# A nanobody against a DUF91 domain-containing protein

The target is a DUF91 domain-containing protein from a marine sediment metagenome, possibly a single domain of it. Its site combined a strand near the C-terminus with neighboring helices and loops.

Target sequence: MPQEFTHLLPLERPIWARYLAATTEEFLSLVYDLHLGEGAPVDPALSTGTQAIIAAVSRKRVDVIGETASSIIIFEVKPRAGMGAMGQLLNYRALYLRERRPTKPLRMMVVCERVEPDVTRTYGQYGIEIALV

Starting nanobody: QVQLQESGGGLVQAGGSLRLSCAKSGRFSRFHKVGWFRQAPGKEREFVAAINTVVESTNYADSVKGRFTILRDKGMNTAYLQMNSLEPEDTAVYYCAADVIIIGPEYSFAFWGQGTQVTVSS

The predicted pose of the binder on its target:
């Protein structure tokens, strides 16, 4: 069973579907729910199985990673693009660079159906693309 | 899939006016970023006008400033190019372009119409 949309929230799934129908990017791969980073600090007094579960569920989770011939795109899918998605994308970029050391340029994009007031300039300054679908 | 369809082209005498329309079909929700381009015979396609309503920007090529106006119908998914004071040098095929990426590379558009001919006679 493909997991492409099962990791997105119910409100995010139709947004991502609209983006896929509207993009001209030619994806070589799409990876959903990529976990990055070490996760939350874990109480060492817990069993090793419990520690592993807590670490796994608390690691940062990237909505979508798309690879094209020329780039890798970190996607965040939100009904509304705001400061939260910006912070998530910047953090995901830093973690991805550290853990994966890609040779292609790394891009960041929020896919959304609305944009909060007064954030678009800042998105542009940080090099984060916005797809409004 | 998204498709763009231009209309409103034709033959007009110098000094006249035309309004081009660009309608989209498919699942785009709105025309947030739209551009108009043109290509005269033997020349490269050139920028004419663009609007991005999310960042509230409107841009025109110097050759058309003051004569052309890009418009969007708020109640419909249609964009327009109002062309006034037309000159023979405006003769070209005019293309509408659009994209869902509203913050990203400037004047980069993913979707293009097939074009509509505008001919301005002297």
């Amino acid at each position: 069973m493909p997991q492409e949309f099962t990791h997105l929230l119910p409100l995010e799934r139709p947004i991502w579907a609209r983006y896929l129908a509207a993009t001209t990017e030619e994806f070589l791969s799409l990876v959903y729910d990529l976990h990055l980073g070490e996760g939350a600090p874990v109480d060492p007094a817990l069993s090793t199985g419990t520690q592993a579960i807590i670490a796994a569920v608390s690691r940062k989770r990237v909505d979508v990673i798309g690879e094209t011939a020329s780039s890798i795109i970190i996607f965040e899918v939100k009904p509304r693009a705001g400061m939260g998605a910006m912070g998530q994308l910047l953090n995901y970029r830093a973690l991805y660079l550290r853990e994966r050391r890609p040779t292609k340029p790394l891009r960041m994009m929020v896919v959304c159906e609305r944009v909060e007031p007064d954030v678009t300039r800042t998105y542009g300054q940080y090099g984060i693309e916005i797809a409004l679908v | 899939q998204v498709q763009l369809q231009e209309s409103g082209g034709g033959l007009v005498q110098a000094g006249g006016s035309l309004r081009l329309s660009c309608a989209k079909s498919g699942r785009f929700s709105r025309f947030h970023k739209v551009g108009w381009f043109r290509q005269a015979p033997g020349k490269e396609r050139e920028f004419v006008a663009a609007i991005n309503t999310v960042v509230e920007s409107t841009n025109y090529a110097d050759s058309v400033k003051g004569r052309f106006t890009i418009l969007r119908d708020k109640g419909m998914n249609t964009a327009y190019l109002q062309m006034n004071s037309l000159e023979p040098e405006d003769t070209a095929v005019y293309y509408c372009a659009a994209d869902v990426i509203i913050i990203g590379p400037e004047y980069s558009f993913a979707f293009w119409g097939q074009g509509t001919q505008v001919t301005v006679s002297s």

All structures and outcomes were computed, and none was measured experimentally. Numbering is sequential along each chain, with no antibody scheme. Each round edited the template, meaning the best binder so far.

## CDR3 and the target strand

Round 1, V to A at position 100 and I to A at 102, was predicted to be highly unfavorable for binding. Binder V100 had touched target A22 and V133, and binder I102 had covered target I130 and L132. Their backbones had hydrogen-bonded to target L132 and I130, respectively. The variant could not be placed reliably, perhaps because alanine buried too little nonpolar surface. The template stayed.

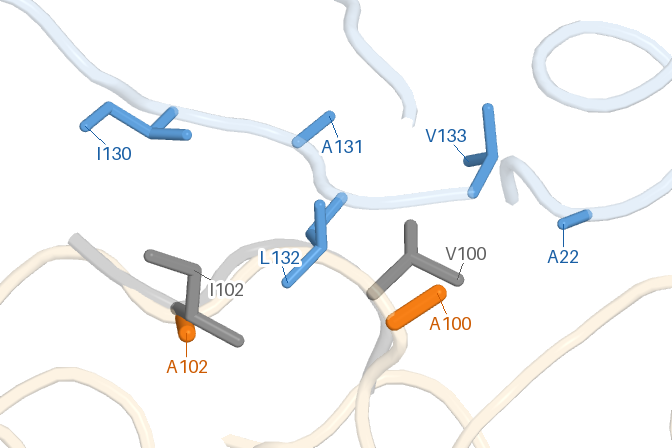
V to A at 100 and I to A at 102, overlaid on the earlier complex near target A22 and I130 to V133, with old side chains gray, new ones orange and target residues blue. Only one of the repeated predictions is pictured each time, with dashes for its possible hydrogen bonds; a bond that most other predictions lack is treated as absent in the text.

In round 2, V to F at position 100 with A to S at 110 was beneficial for predicted binding. Binder F100 kept the valine's contacts and also reached target Y19, T23 and A131, while binder S110 only grazed target T24, which the alanine had rested against. The ring plausibly filled the space between helix and strand, though it was not tested alone. Both edits were carried forward.

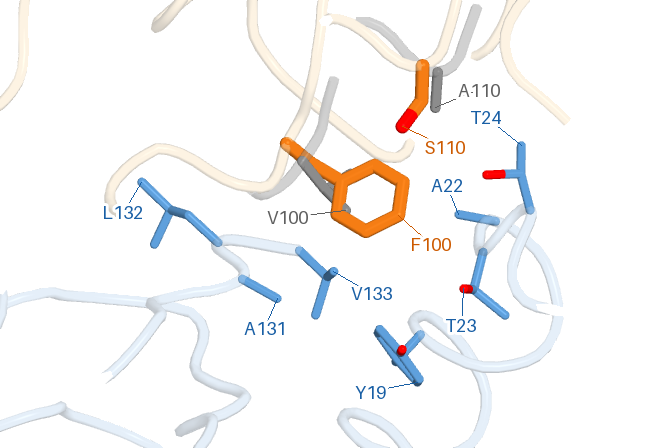
V to F at 100 and A to S at 110, with target Y19, A22 to T24 and A131 to V133.

After round 3's H to Y at position 32, I to V at 103 and S to K at 108, predicted affinity was essentially unchanged. Binder residue 32 still met target L132, and 108 still had no lasting partner. Binder V103 preserved the isoleucine's contacts with target T120, Y123 and I130, including a backbone bond to I130. The template stayed.

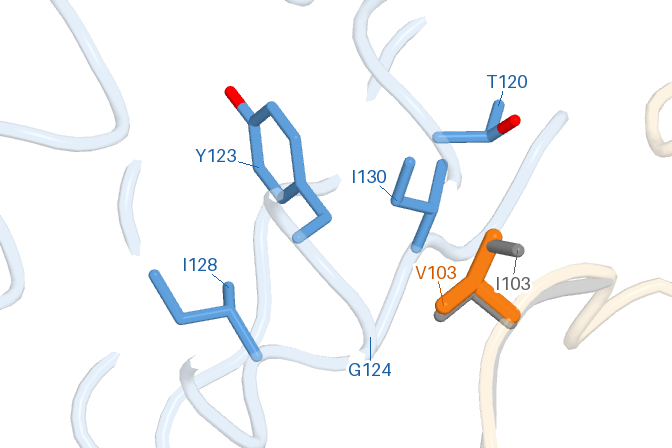
I to V at 103, with target T120, Y123 and I130.

Round 4 changed G to L at position 104 and F to W at 111, and computed binding declined steeply. Binder G104 had brushed target E129, whereas the leucine pressed against target T120 and G124. Binder W111 loosened the contact with target T24. Binder I102 lost its packing against target I130 and L132, and binder I103 left target T120, suggesting that added bulk displaced the loop. Neither edit was kept.

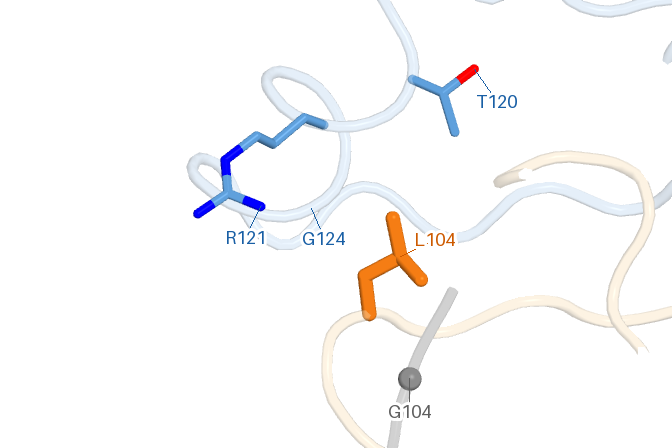
G to L at 104 beside target T120, R121 and G124, with the old binder overlaid on the new complex.

For round 5's variant, I to V at positions 102 and 103 with S to K at 108, predicted affinity rose. Binder V102 still lay on target I130 and L132, and the other edited positions also kept their contacts, leaving the gain unexplained. Since the edits at 103 and 108 had appeared in neutral round 3, V102 was the likeliest contributor. This became the template.

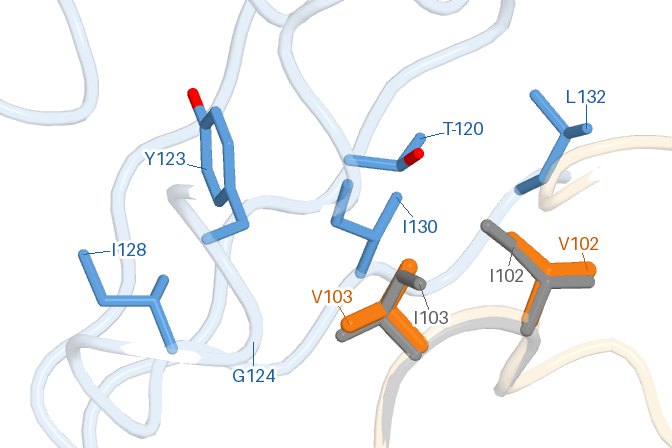
I to V at 102 and 103, with target T120, Y123, I130 and L132.

## CDR3, CDR2 and the flanking helices

Round 6, F to Q at position 100 and V to L at 103, yielded a binder predicted to grip less firmly. Binder Q100 hydrogen-bonded to the backbone of target Y19 but gave up the ring's contacts with target T23, A131 and V133. Binder L103 lost target T120. The polar bond apparently did not repay the lost packing, and the template stayed.

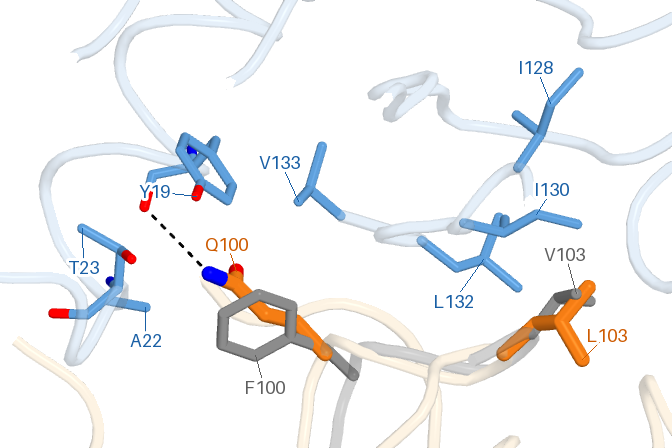
F to Q at 100 and V to L at 103, with target Y19, A22, T23, I130 and V133.

Round 7, V to I at position 102 and S to R at 110, was unfavorable for modelled binding. Binder I102 made the same contacts as valine. Binder R110 turned a glancing touch on target T24 into packing and a hydrogen bond, but approached target R107. Charge repulsion, the return to isoleucine, or both could have been responsible. Neither edit was kept.

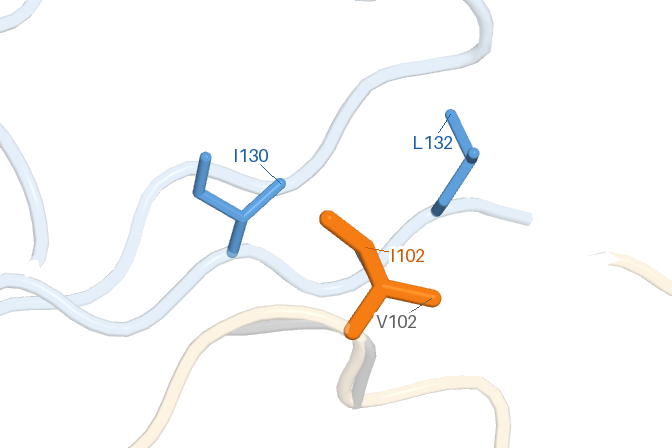
V to I at 102, with target I130 and L132.

In round 8, V to Q at position 55, I to L at 101 and V to R at 103 were together very detrimental to predicted binding. Binder V55 had skimmed target T120, and binder I101 had rested on target M109 and A131. No dependable complex emerged. Arginine may have been too long and charged for the snug site at target Y123 and I130. The template stayed.

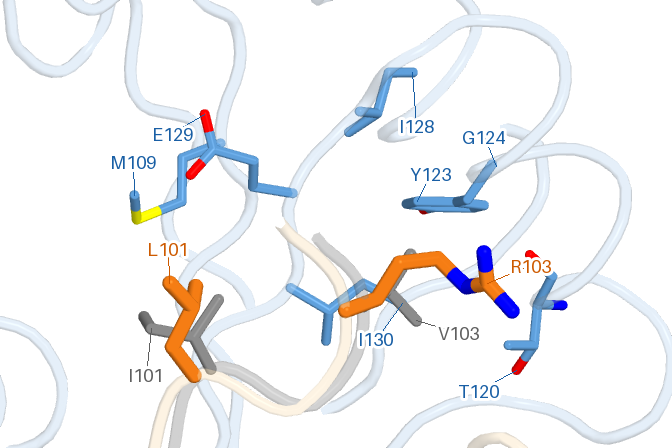
V to R at 103 and I to L at 101, with target M109, T120, Y123 and I130.

After round 9's F to Q at position 100, V to I at 102, P to H at 105 and S to N at 110, predicted affinity was greatly reduced. Binder P105 and S110 had only brushed target E129 and T24, and the edits at 100 and 102 had each appeared in a losing variant. The new arrangement was too uncertain to assign blame, and the template stayed.

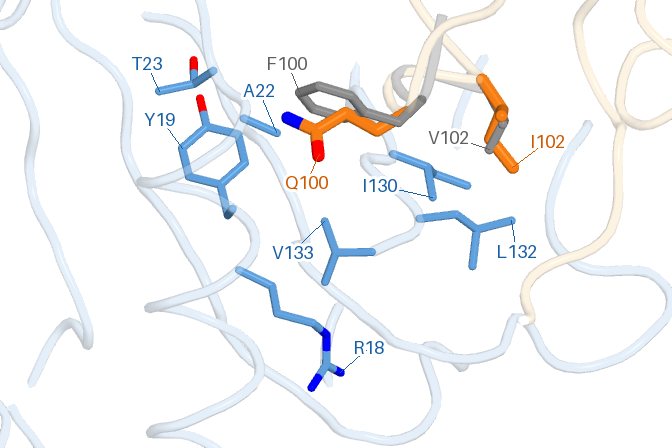
F to Q at 100 and V to I at 102, with target Y19, A22, I130 and L132.

Round 10 changed G to S at position 104 and F to V at 111, and computed binding fell sharply. Binder S104 grazed target E129 as glycine had, but binder V111 no longer reached target T24, and binder V103 lost target Y123. The loop may have needed glycine's backbone freedom, the ring at 111, or both. Neither edit was kept.

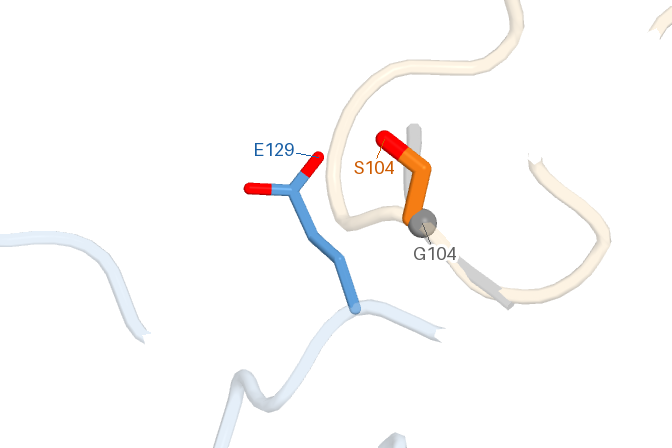
G to S at 104, beside target E129.

For round 11's variant, V to R at position 54, F to I at 100, I to T at 101 and G to R at 104, predicted affinity dropped far below the template's. Binder V54 had leaned on target V115, so this set replaced nonpolar contacts at 54 and 101 with charged or polar groups while removing the ring and the glycine. No credible placement was found, and the template stayed.

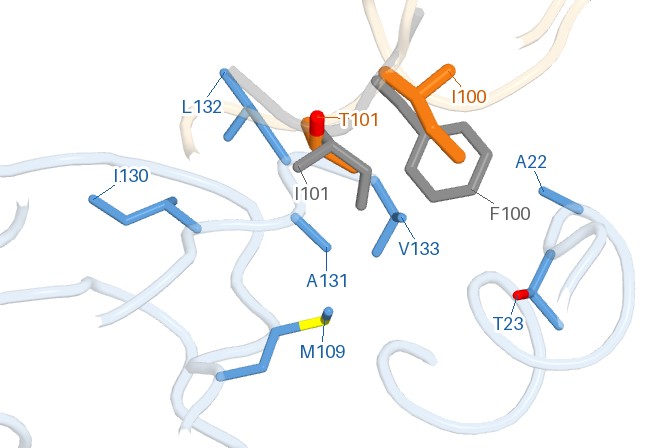
F to I at 100 and I to T at 101, overlaid on the earlier complex near target A22, M109 and A131.

Round 12, V to N at position 55, F to V at 100, V to D at 102 and G to N at 104, yielded a binder expected to hold far less firmly. Its position on the target was unresolved. Aspartate probably suited the hydrophobic target I130 and L132 poorly, though the other edits could also have mattered. The template stayed.

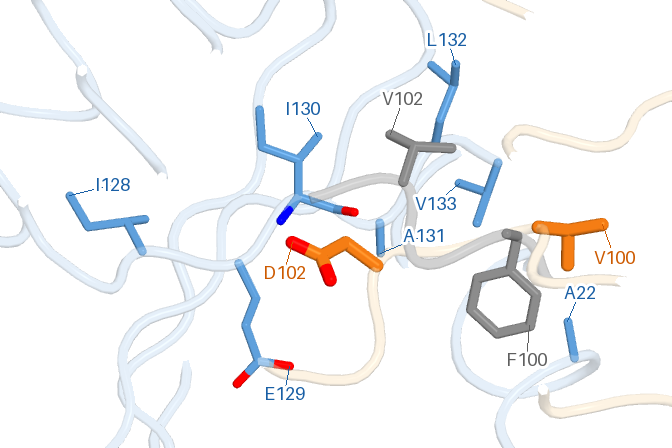
F to V at 100 and V to D at 102, overlaid on the earlier complex near target A22, I130 and L132.

## CDR1, CDR3 and the rim of the site

Round 13, S to I at position 29, F to L at 31, H to Y at 32 and F to Y at 111, was favorable for predicted binding. Binder I29 traded a hydrogen bond to the backbone of target L132 for nonpolar contact with target A22 and V133. Binder Y111 exchanged packing on target T24 for a hydrogen bond to the backbone of target A22. Binder Y32 stayed on target L132, and residue 31 remained unengaged. No edit could be credited alone, and all were carried forward.

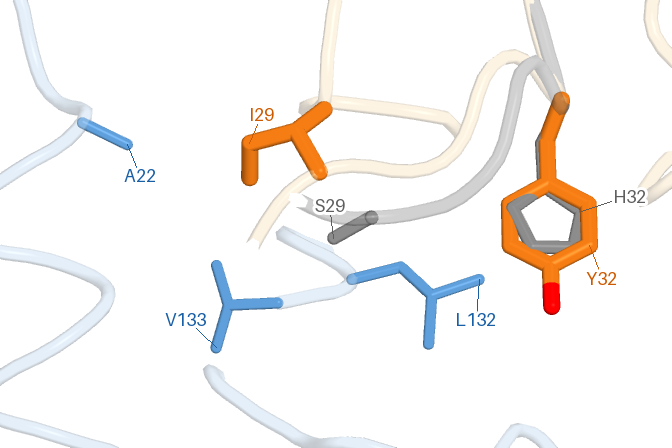
S to I at 29 and H to Y at 32, with target A22, L132 and V133.

In round 14, F to N at position 28 with Y to L at 107 was beneficial for modelled binding. Binder F28 had touched target R18, but neither new residue made a lasting contact. Binder R27 gained target A21 and binder Y111 gained target T24, while binder I29 left target A22. The benefit seemed indirect, and this became the template.

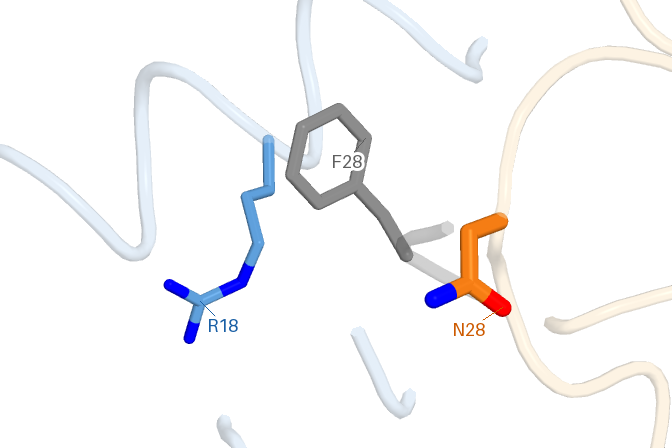
F to N at 28, near target R18.

After round 15's I to M at position 101 and V to Y at 103, predicted affinity was much reduced. Binder M101 spread from target A131 to M109, E129 and I130, and binder Y103 exchanged target Y123 for R121 and G124. However, binder I29, V55 and Y111 lost their packing on target V133, T120 and T24, respectively. The larger side chains may have levered the binder outward. Neither was kept.

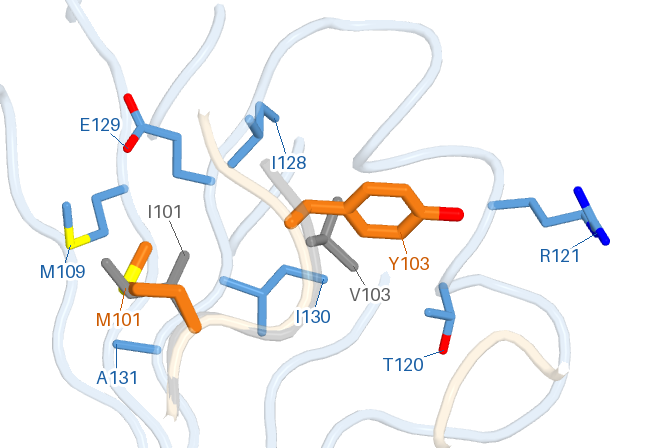
V to Y at 103 and I to M at 101, with target M109, T120, R121 and E129 to A131.

## What the target wants

The round 14 design was the best overall, with a confidently modelled interface and predicted binding far better than at the start.

Final nanobody: QVQLQESGGGLVQAGGSLRLSCAKSGRNIRLYKVGWFRQAPGKEREFVAAINTVVESTNYADSVKGRFTILRDKGMNTAYLQMNSLEPEDTAVYYCAADFIVVGPELKFSYWGQGTQVTVSS

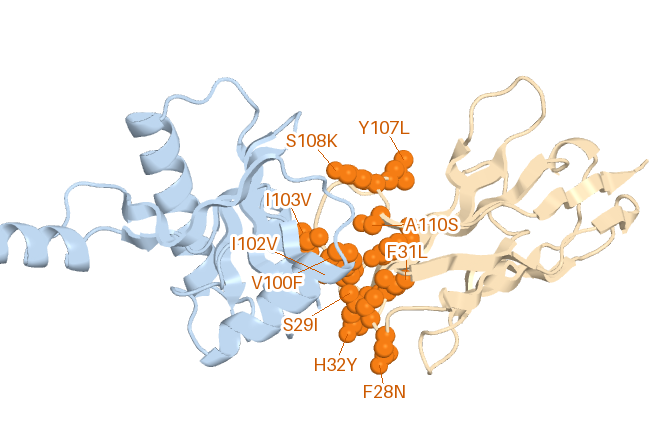
The final complex, with the target pale blue, the binder pale orange and side chains that differ from the start as orange spheres.

The predictions favored a hydrophobic CDR3 whose backbone paired with target I130 and L132. On the binder, that meant phenylalanine at 100 between helix and strand, isoleucine at 101 against target A131, and compact valines at 102 and 103. Binder I29, Y32 and Y111 supported the rim, with the Y111 hydroxyl well suited to bonding with the target backbone.

The predictions argued against polar or charged residues at binder positions 100 to 103, extra bulk at 101 and 103, and replacing G104, although all those edits came in combinations. Positive charge near target R107 deserved caution, even though binder K108 was tolerated there. Added contacts tended not to help when the established packing was lost in exchange.